Scientist: The target is a DUF1905 domain-containing protein from an unclassified Rhodanobacter, with this sequence: MPLAKAKPITFEAEILGRGPNGAWAYIRLPFNALEVFGRKGQIPVRGAINGFDYRNTLMPRGDGSHILGLNKDLQRGAKAVPGDTVTVTLEFDEAPRDVVVPNDLQSILNKSDAQAKAFAALSYSHRKEFVDWIESAKRPETRAARIDKTVIMLAQRKTPKG
The starting design is a 91-residue minibinder: SVTPEERREVERYFEEAPARLRDEELRVKAEWVRDILRQARSGGISYSQADQQVGAYAAELEETVELGGASPDIERLLRFAELAAQALAEQ

The two are predicted to dock like this:
């Protein structure tokens, strides 16, 4: 039985770090993540910081403790910078970490249960091939065409590489 | 911006550093950055999430250097972690 059903943890923490313009920052956890989540190493989590939703990974420090990183986007969303105290909600993220499907591709896949199921049934590497191909398009017209072709290729059981 | 040569140098550094570093906490950080970079290249995590993770280690190392805990190993690890985070952010 996985330990993934723990209730969200809420705590206050000071944002640490002093990188150039506060571009990179982190929070130390006030609890032992192994005891709470039953995992050493990297622990996938999700939650909110000052009400701003996030998905991230708890990173081990090597001394038995973990940190949660904050980049510029997360700091901006939380309206907080190093030196500020923030409210953090955090829980184990049960969803497997996988290829991030961009919103426009997801919208097209959702138009048909068959399409959504076909994409979900692909291996990790095949899903990555489609997403990387779509994301590498520099022009919106090319991106849209690649999304449309993705639907066709799924029906043909093909990938961008063949 | 990070050049292709710098990207290769970052990858080489993190592939080699865990075997060379004596300090256990530095070894753990180098191993995790190596694994983060591998996962980002394979699509196991997004570049934005990889940037958050590598950036956190860079910020912690930078704070150590500013507080007088510098060493050649820490300074080198910091330099490469910052370069890695910049490279990830540019993806």
């Amino acid at each position: 039985m996985p330990l993934a059903k723990a209730k969200p943890i809420t705590f206050e923490a000071e944002i640490l770090g002093r990188g150039p313009n506060g571009a990179w920052a982190y929070i130390r956890l006030p609890f032992n993540a192994l005891e709470v989540f039953g995992r050493k190493g990297q622990i996938p989590v999700r939650g909110a910081i000052n009400g701003f939703d996030y998905r991230n990974t708890l990173m081990p420090r090597g001394d038995g403790s973990h940190i949660l990183g904050l980049n510029k986007d997360l700091q901006r969303g939380a309206k907080a910078v190093p030196g500020d105290t923030v409210t953090v909600t955090l829980e184990f993220d049960e969803a497997p970490r996988d290829v991030v499907v961009p919103n426009d591709l997801q919208s097209i896949l959702n138009k048909s249960d068959a399409q959504a199921k076909a994409f979900a049934a692909l291996s990790y590497s095949h899903r990555k091939e489609f997403v990387d191909w779509i994301e590498s398009a520099k022009r919106p017209e090319t991106r849209a065409a690649r999304i449309d072709k993705t639907v066709i290729m799924l029906a043909q059981r093909k990938t961008p590489k063949g | 911006s990070v050049t292709p040569e710098e990207r290769r140098e970052v990858e080489r550094y993190f592939e080699e550093a865990p075997a060379r570093l004596r300090d256990e906490e530095l070894r753990v950080k180098a191993e995790w950055v190596r694994d983060i970079l591998r996962q980002a290249r394979s699509g196991g995590i997004s570049y934005s999430q990889a940037d958050q993770q590598v950036g956190a280690y860079a910020a912690e190392l930078e704070e150590t250097v500013e507080l007088g805990g510098a060493s050649p190993d820490i300074e080198r690890l910091l330099r490469f972690a910052e370069l890695a985070a910049q490279a990830l952010a540019e993806q």
Where does it sit?

Colleague: Its third helix lies across target strands bearing Y26, N56, T57, M59 and I67, beside the loop residue W24. Its second helix meets the target around Q42 and P60 to D63, and its fourth touches W24. All structures and outcomes here are computed predictions, untested by experiment. Each variant is compared with the reference, the best design so far.

Scientist: If Q49E+E63I were made, would binding suffer?

Colleague: Yes, predicted binding would suffer badly. Both positions are in the binder's third helix. Q49 has no consistent partner, while E63 hydrogen-bonds to the target's Y26, which isoleucine cannot do. That may matter, but the variant has no reliable placement, and neither substitution can be blamed alone.

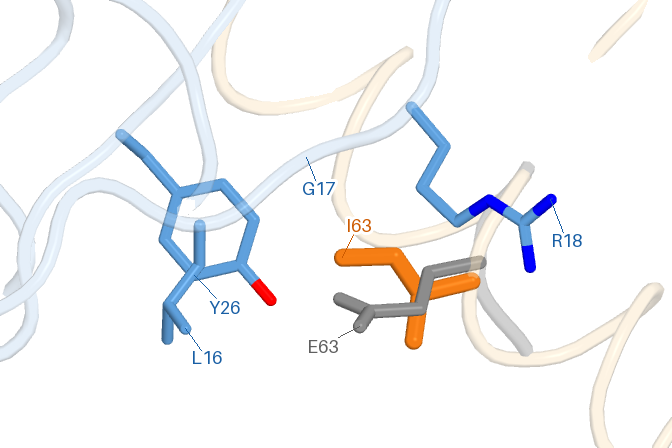
E63I near the target's R18 and Y26, with the old side chain gray, the new one orange and target residues blue. Here and below, any dashes link polar atoms that lie close in one sampled model; the description keeps to bonds found in a majority of the models.

Scientist: With D51E, does the binder become less sticky toward the target?

Colleague: No, it is predicted to become stickier. D51, in the third helix, only grazes the target's W24. Glutamate hydrogen-bonds to it, probably because the extra methylene extends the acid's reach. The binder's Q52 also settles against the target's G69 and L70. This becomes the reference.

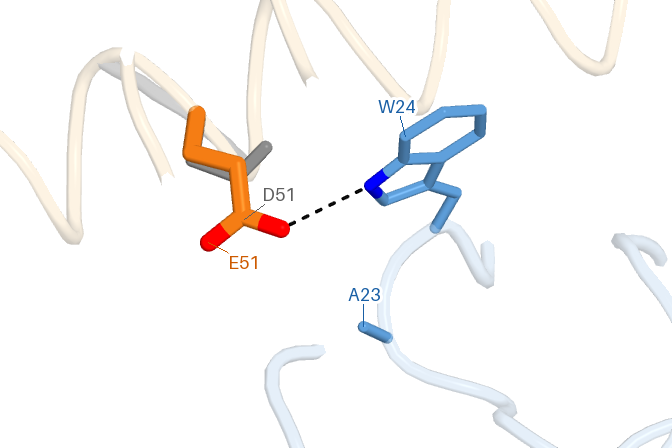
D51E beside the target's A23 and W24.

Scientist: Suppose I introduce K29I+Y57K. What happens to binding?

Colleague: Predicted binding drops sharply, with no dependable complex. The binder's K29, in the second helix, rests against the target's R61. Y57, in the third, covers the target's M59 and P60 and hydrogen-bonds to the P60 backbone. Lysine may suit that nonpolar patch poorly, though the pair doesn't isolate it.

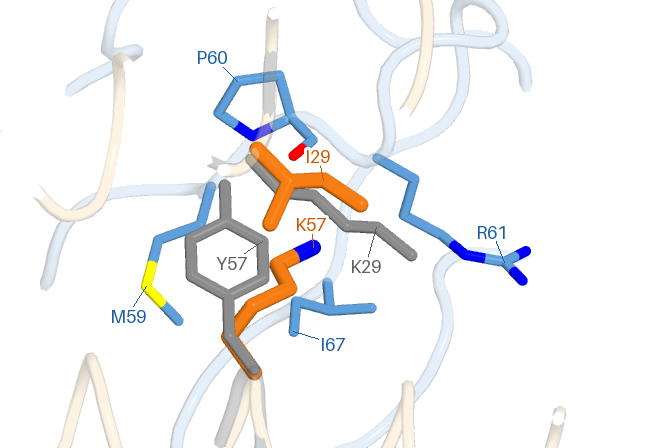
Y57K and K29I near the target's M59, P60 and R61.

Scientist: Does E25R+G55K strengthen binding?

Colleague: No, modelled binding gets much weaker. The binder's E25, in the second helix, lies against the target's G62 and D63, so arginine might seem to relieve a repulsion. Meanwhile, lysine adds bulk to the third helix where G55 skims the target's W24. With no trustworthy structure, the cause stays open.

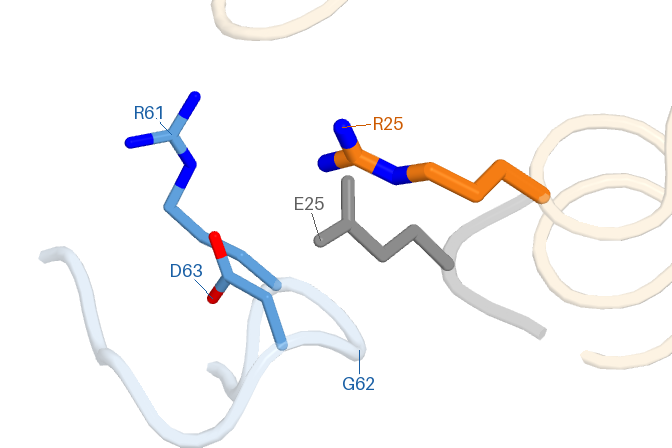
E25R near the target's R61, G62 and D63.

Scientist: If only E25A were made, would binding suffer?

Colleague: Yes, it is expected to suffer. Alanine leaves the target's G62 and D63 and just brushes R61. The binder's V28 loses the target's P60, and Q52 loses G69 and L70, although Q53 gains a hydrogen bond to T57. Glutamate's fit against that loop apparently outweighs the nearby negative charge.

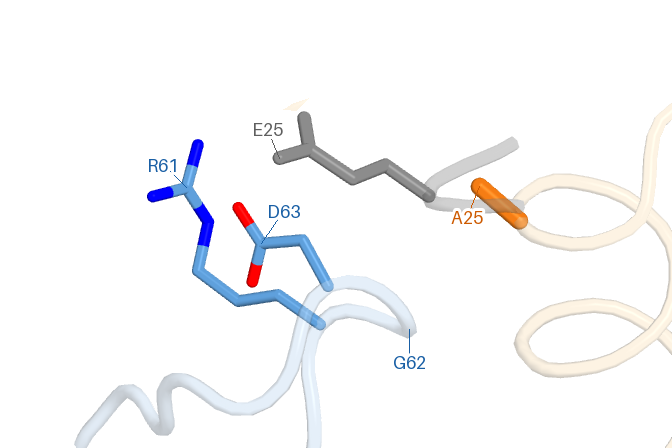
E25A beside the target's R61 to D63 loop.

Scientist: With Y57I, is the binder less sticky?

Colleague: Yes, far less in the prediction, and it finds no convincing position. Isoleucine is still hydrophobic, but lacks tyrosine's broad ring and its hydroxyl. The target's M59 and P60 seem to need that shape, the backbone hydrogen bond, or both.

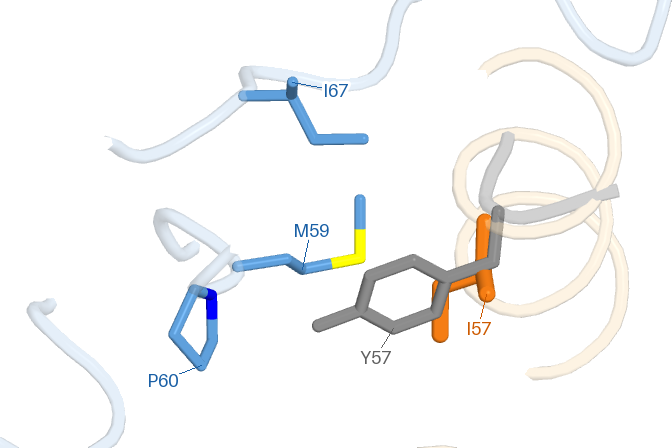
Y57I near the target's M59, P60 and I67.

Scientist: Say I introduce E25W+W32Y. What happens?

Colleague: Computed binding falls steeply, and the docking becomes uncertain. Both are second-helix substitutions: one puts a large ring by the target's G62 and D63, and the other shrinks the ring lying against G41, Q42 and P60. Their effects can't be separated.

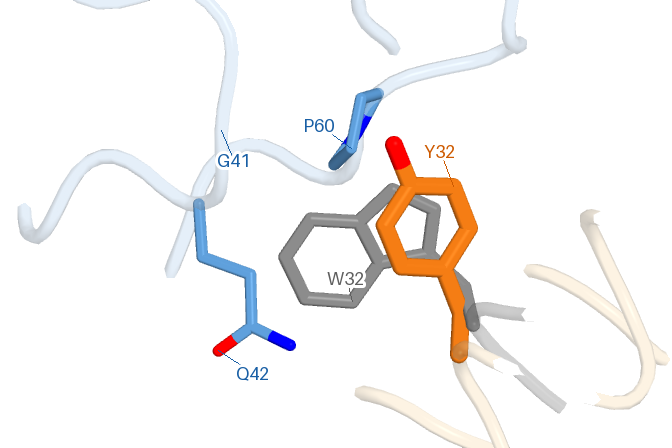
W32Y near the target's G41, Q42 and P60.

Scientist: Does Q39R+G43H strengthen binding?

Colleague: Yes, predicted binding strengthens. Q39, in the binder's second helix, hardly reaches the target's Q42, whereas the longer arginine hydrogen-bonds to it. Position 43, in the following loop, has no lasting partner as either glycine or histidine. The binder repositions, and its Q53 gains hydrogen bonds to the target's Q42 and T57, while Q52 leaves G69 and L70. Both substitutions join the reference.

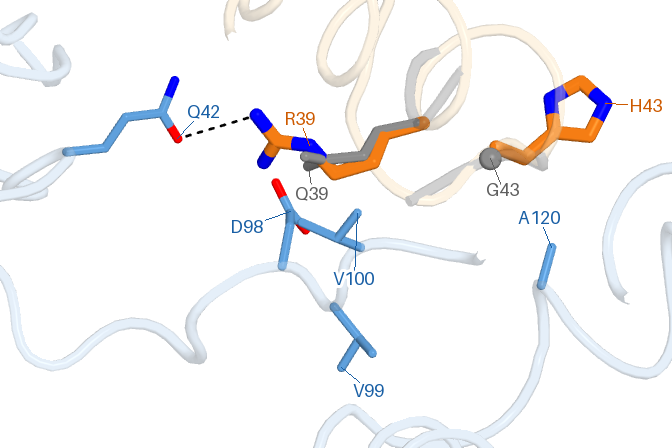
Q39R and G43H with the target's Q42 and D98 to V100.

Scientist: If the histidine were reverted with H43G, would binding suffer?

Colleague: Yes, severely, according to the prediction. Direct contacts don't explain it, since neither residue has a stable one. The binder's Q53 loses its bond to the target's Q42, while E66 gains a salt bridge to R18. Perhaps glycine loosens the loop, but histidine evidently contributes alongside R39.

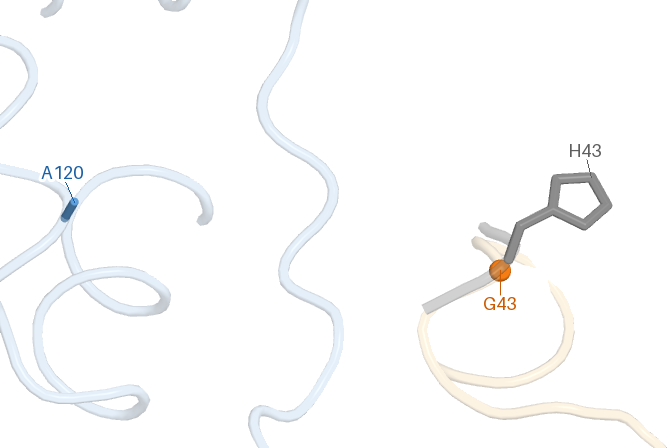
H43G with the target's A120.

Scientist: With Q52N, does the binder become less sticky?

Colleague: Yes, it is modelled as less sticky. Q52, in the third helix, only skims the target's R55, N56 and N71. Asparagine nestles against G69, L70 and N71, hydrogen-bonding to the backbone of the latter two. But the binder moves, its W32 losing the target's G41 and its Q53 the bond to Q42. The local gain seems to cost more elsewhere.

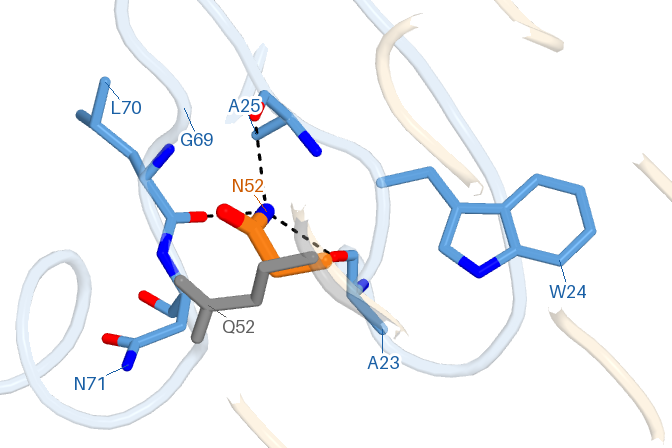
Q52N beside the target's G69, L70 and N71.

Scientist: Suppose I introduce E51Q. What happens to binding?

Colleague: Predicted binding decreases greatly. The binder's E51 hydrogen-bonds to the target's W24 and N71 in this reference. Glutamine still touches W24 but makes neither bond. Given the aspartate result, this position seems to need both reach and a carboxylate, the stronger hydrogen-bond acceptor.

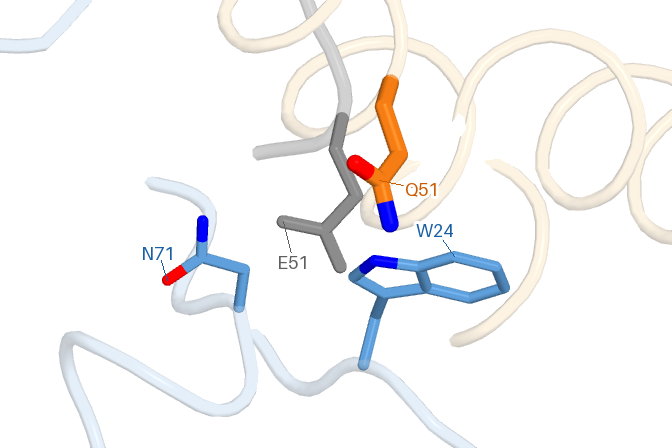
E51Q with the target's W24 and N71.

Scientist: Does E25F strengthen binding?

Colleague: No, computed binding is much weaker. Like alanine, phenylalanine gives up the target's G62 and D63 and merely grazes R61. The binder shifts, losing Q53's bond to the target's Q42 and E63's packing against Y26. Hydrophobic bulk seems no substitute for glutamate beside this polar loop.

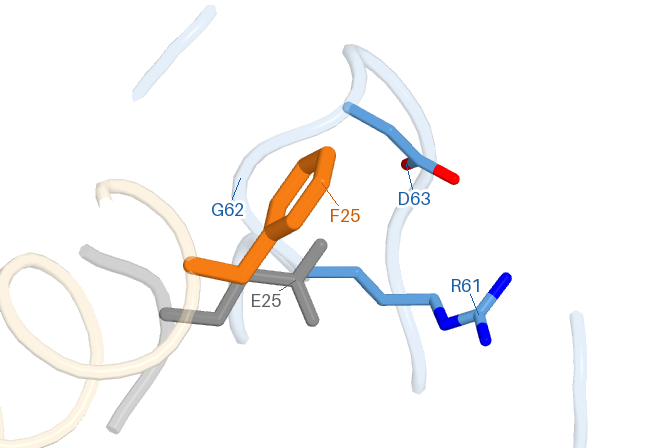
E25F near the target's R61, G62 and D63.

Scientist: If E63D were made, would binding suffer?

Colleague: Yes, the predicted loss is large. The binder's E63 touches the target's L16 and Y26 and hydrogen-bonds to Y26. Aspartate keeps the Y26 contacts and adds a salt bridge to R18, but loses L16. The binder also moves, breaking Q53's bond to the target's Q42. The shorter acid may meet its partners only by displacing the helix.

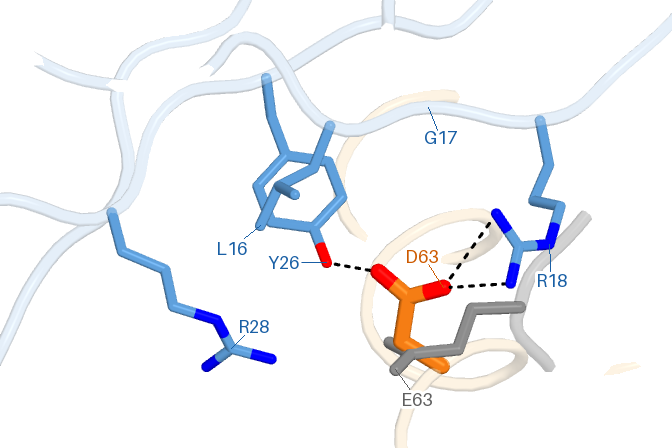
E63D among the target's L16, R18, Y26 and R28.

Scientist: With A56M+E60F, is the binder less sticky?

Colleague: Yes, it is expected to be far less sticky, with no credible arrangement. In the third helix, A56 sits against the target's I67, while E60 touches Y26 and I67 and forms a salt bridge with R61. Methionine could crowd the interface, and phenylalanine cannot pair with a charge. Either might be responsible.

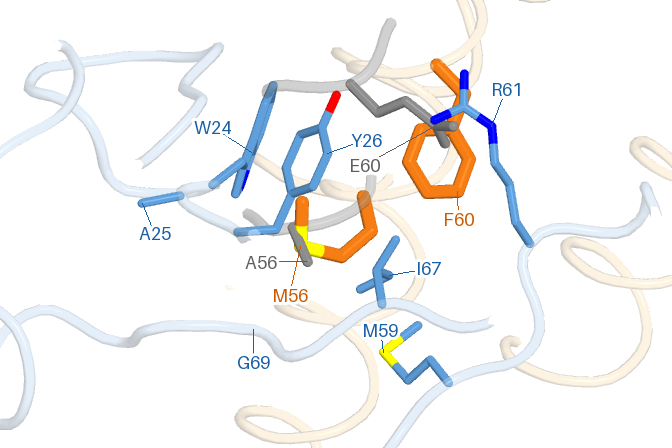
E60F and A56M near the target's Y26, R61 and I67.

Scientist: Say I introduce K29T+W32T. What happens?

Colleague: Predicted binding increases. Threonine 29 makes no regular contact, but removes a positive charge from beside the target's R61. Threonine 32 keeps the target's Q42 and P60 while giving up G41. The binder resettles, bringing its V28 against P60 and R61 and its I36 against M59, though Q53 loses its bonds to Q42 and T57. Less repulsion or less bulk could explain the gain, and the pair enters the reference together.

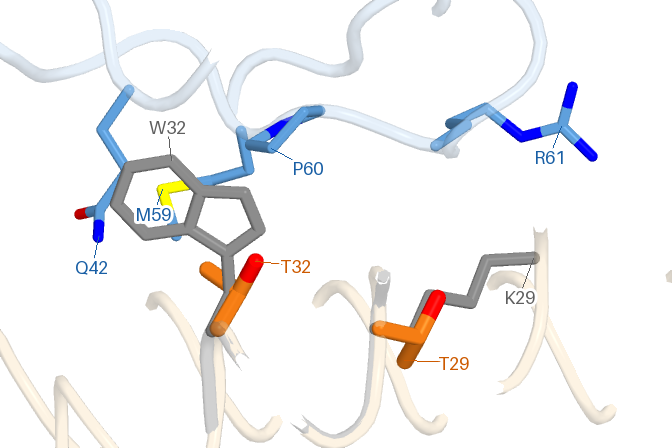
W32T and K29T near the target's Q42, P60 and R61.

Scientist: Does H43R+A59G strengthen binding?

Colleague: No, modelled binding weakens drastically, leaving no clear bound position. The binder's H43 now lies against the target's H126 and R157 and hydrogen-bonds to the R157 backbone, so arginine could meet repulsion there. A59, in the third helix, touches the target's W24 and Y26, and glycine removes its methyl and may destabilize the helix. Both explanations remain possible.

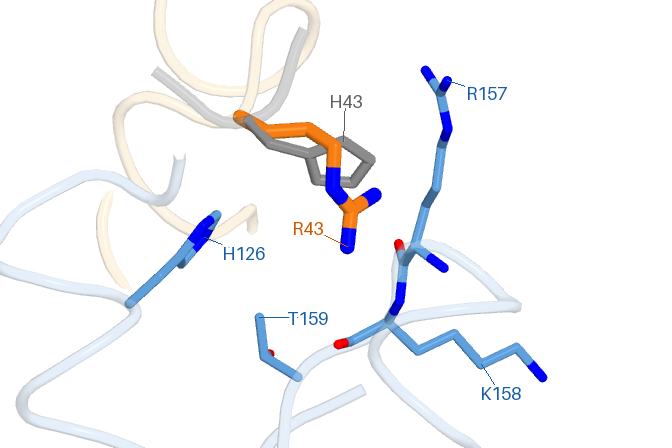
H43R near the target's H126 and R157.

Scientist: If Q52N were made in this reference, would binding suffer?

Colleague: No, this time predicted binding improves. Like glutamine here, asparagine lies against the target's G69, L70 and N71, but it also hydrogen-bonds to the backbone of A23, A25 and L70. As the binder adjusts, its H43 forms a backbone-to-backbone bond with the target's V100, S48 bonds to N71 and Q53 to N56. That apparently outweighs losses including E51's bond to W24. The threonines at 29 and 32 are the only difference from the earlier Q52N variant, so they presumably allow a placement that suits the shorter amide. This becomes the reference.

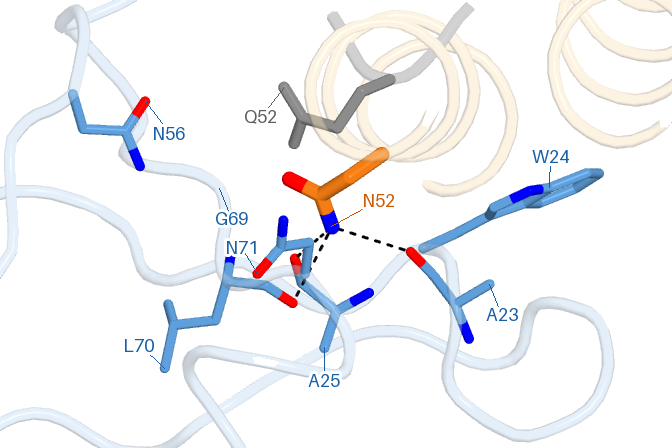
Q52N between the target's A23 to A25 and G69 to N71.

Scientist: With N52H, does the binder become less sticky?

Colleague: Yes, the prediction is less sticky. Histidine touches only the target's N71 and loses asparagine's backbone bonds. The binder's H43 and S48 lose their bonds to V100 and N71, although E51 regains its bond to W24. The ring probably cannot fit where the small amide does.

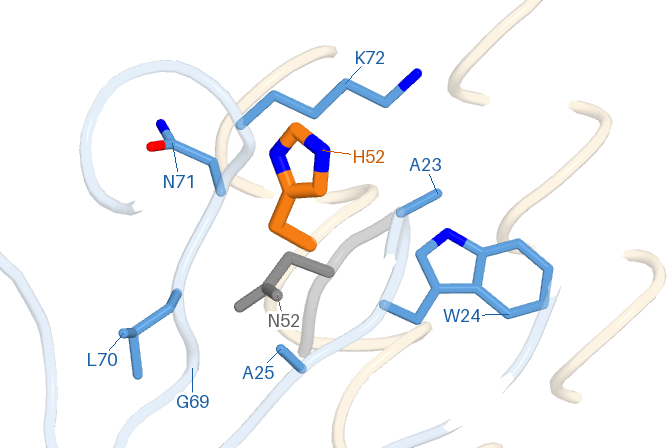
N52H near the target's A23 to A25 and G69 to K72.

Scientist: Which design is best overall?

Colleague: The one carrying K29T+W32T+Q39R+G43H+D51E+Q52N. It is predicted to bind far better than the start, with a confidently modelled interface: SVTPEERREVERYFEEAPARLRDEELRVTAETVRDILRRARSHGISYSQAENQVGAYAAELEETVELGGASPDIERLLRFAELAAQALAEQ

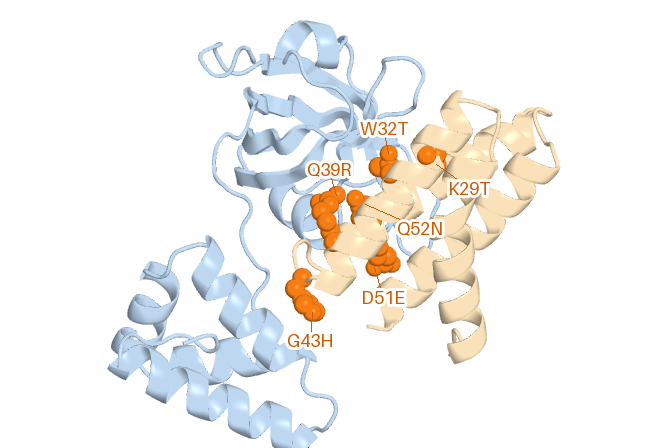
The final complex, with the target pale blue, the binder pale orange and side chains that differ from the start as orange spheres.

Scientist: So what does this target want from a binder?

Colleague: The predictions favor a third helix with tyrosine at 57 over the target's M59 and P60, and asparagine at 52 bonding to exposed target backbone, provided the threonines at 29 and 32 are present. Glutamates at 60 and 63 face the target's arginines, with both finally pairing with R28 and E60 also with R61. Glutamate is preferred at 51 too, although its bond to the target's W24 doesn't persist. Alanines at 56 and 59 stay, though they were only changed in pairs.

In the second helix and its loop, the predictions favor glutamate at 25 despite the target's D63, arginine at 39 reaching Q42, and histidine at 43, which ends up by V100, V131 and E135. They disfavor alanine or phenylalanine at 25, reverting 43 to glycine, neutralizing 51, histidine at 52, isoleucine at 57 and shortening 63. They also warn against judging a substitution by its new bonds alone, since it can move the whole binder.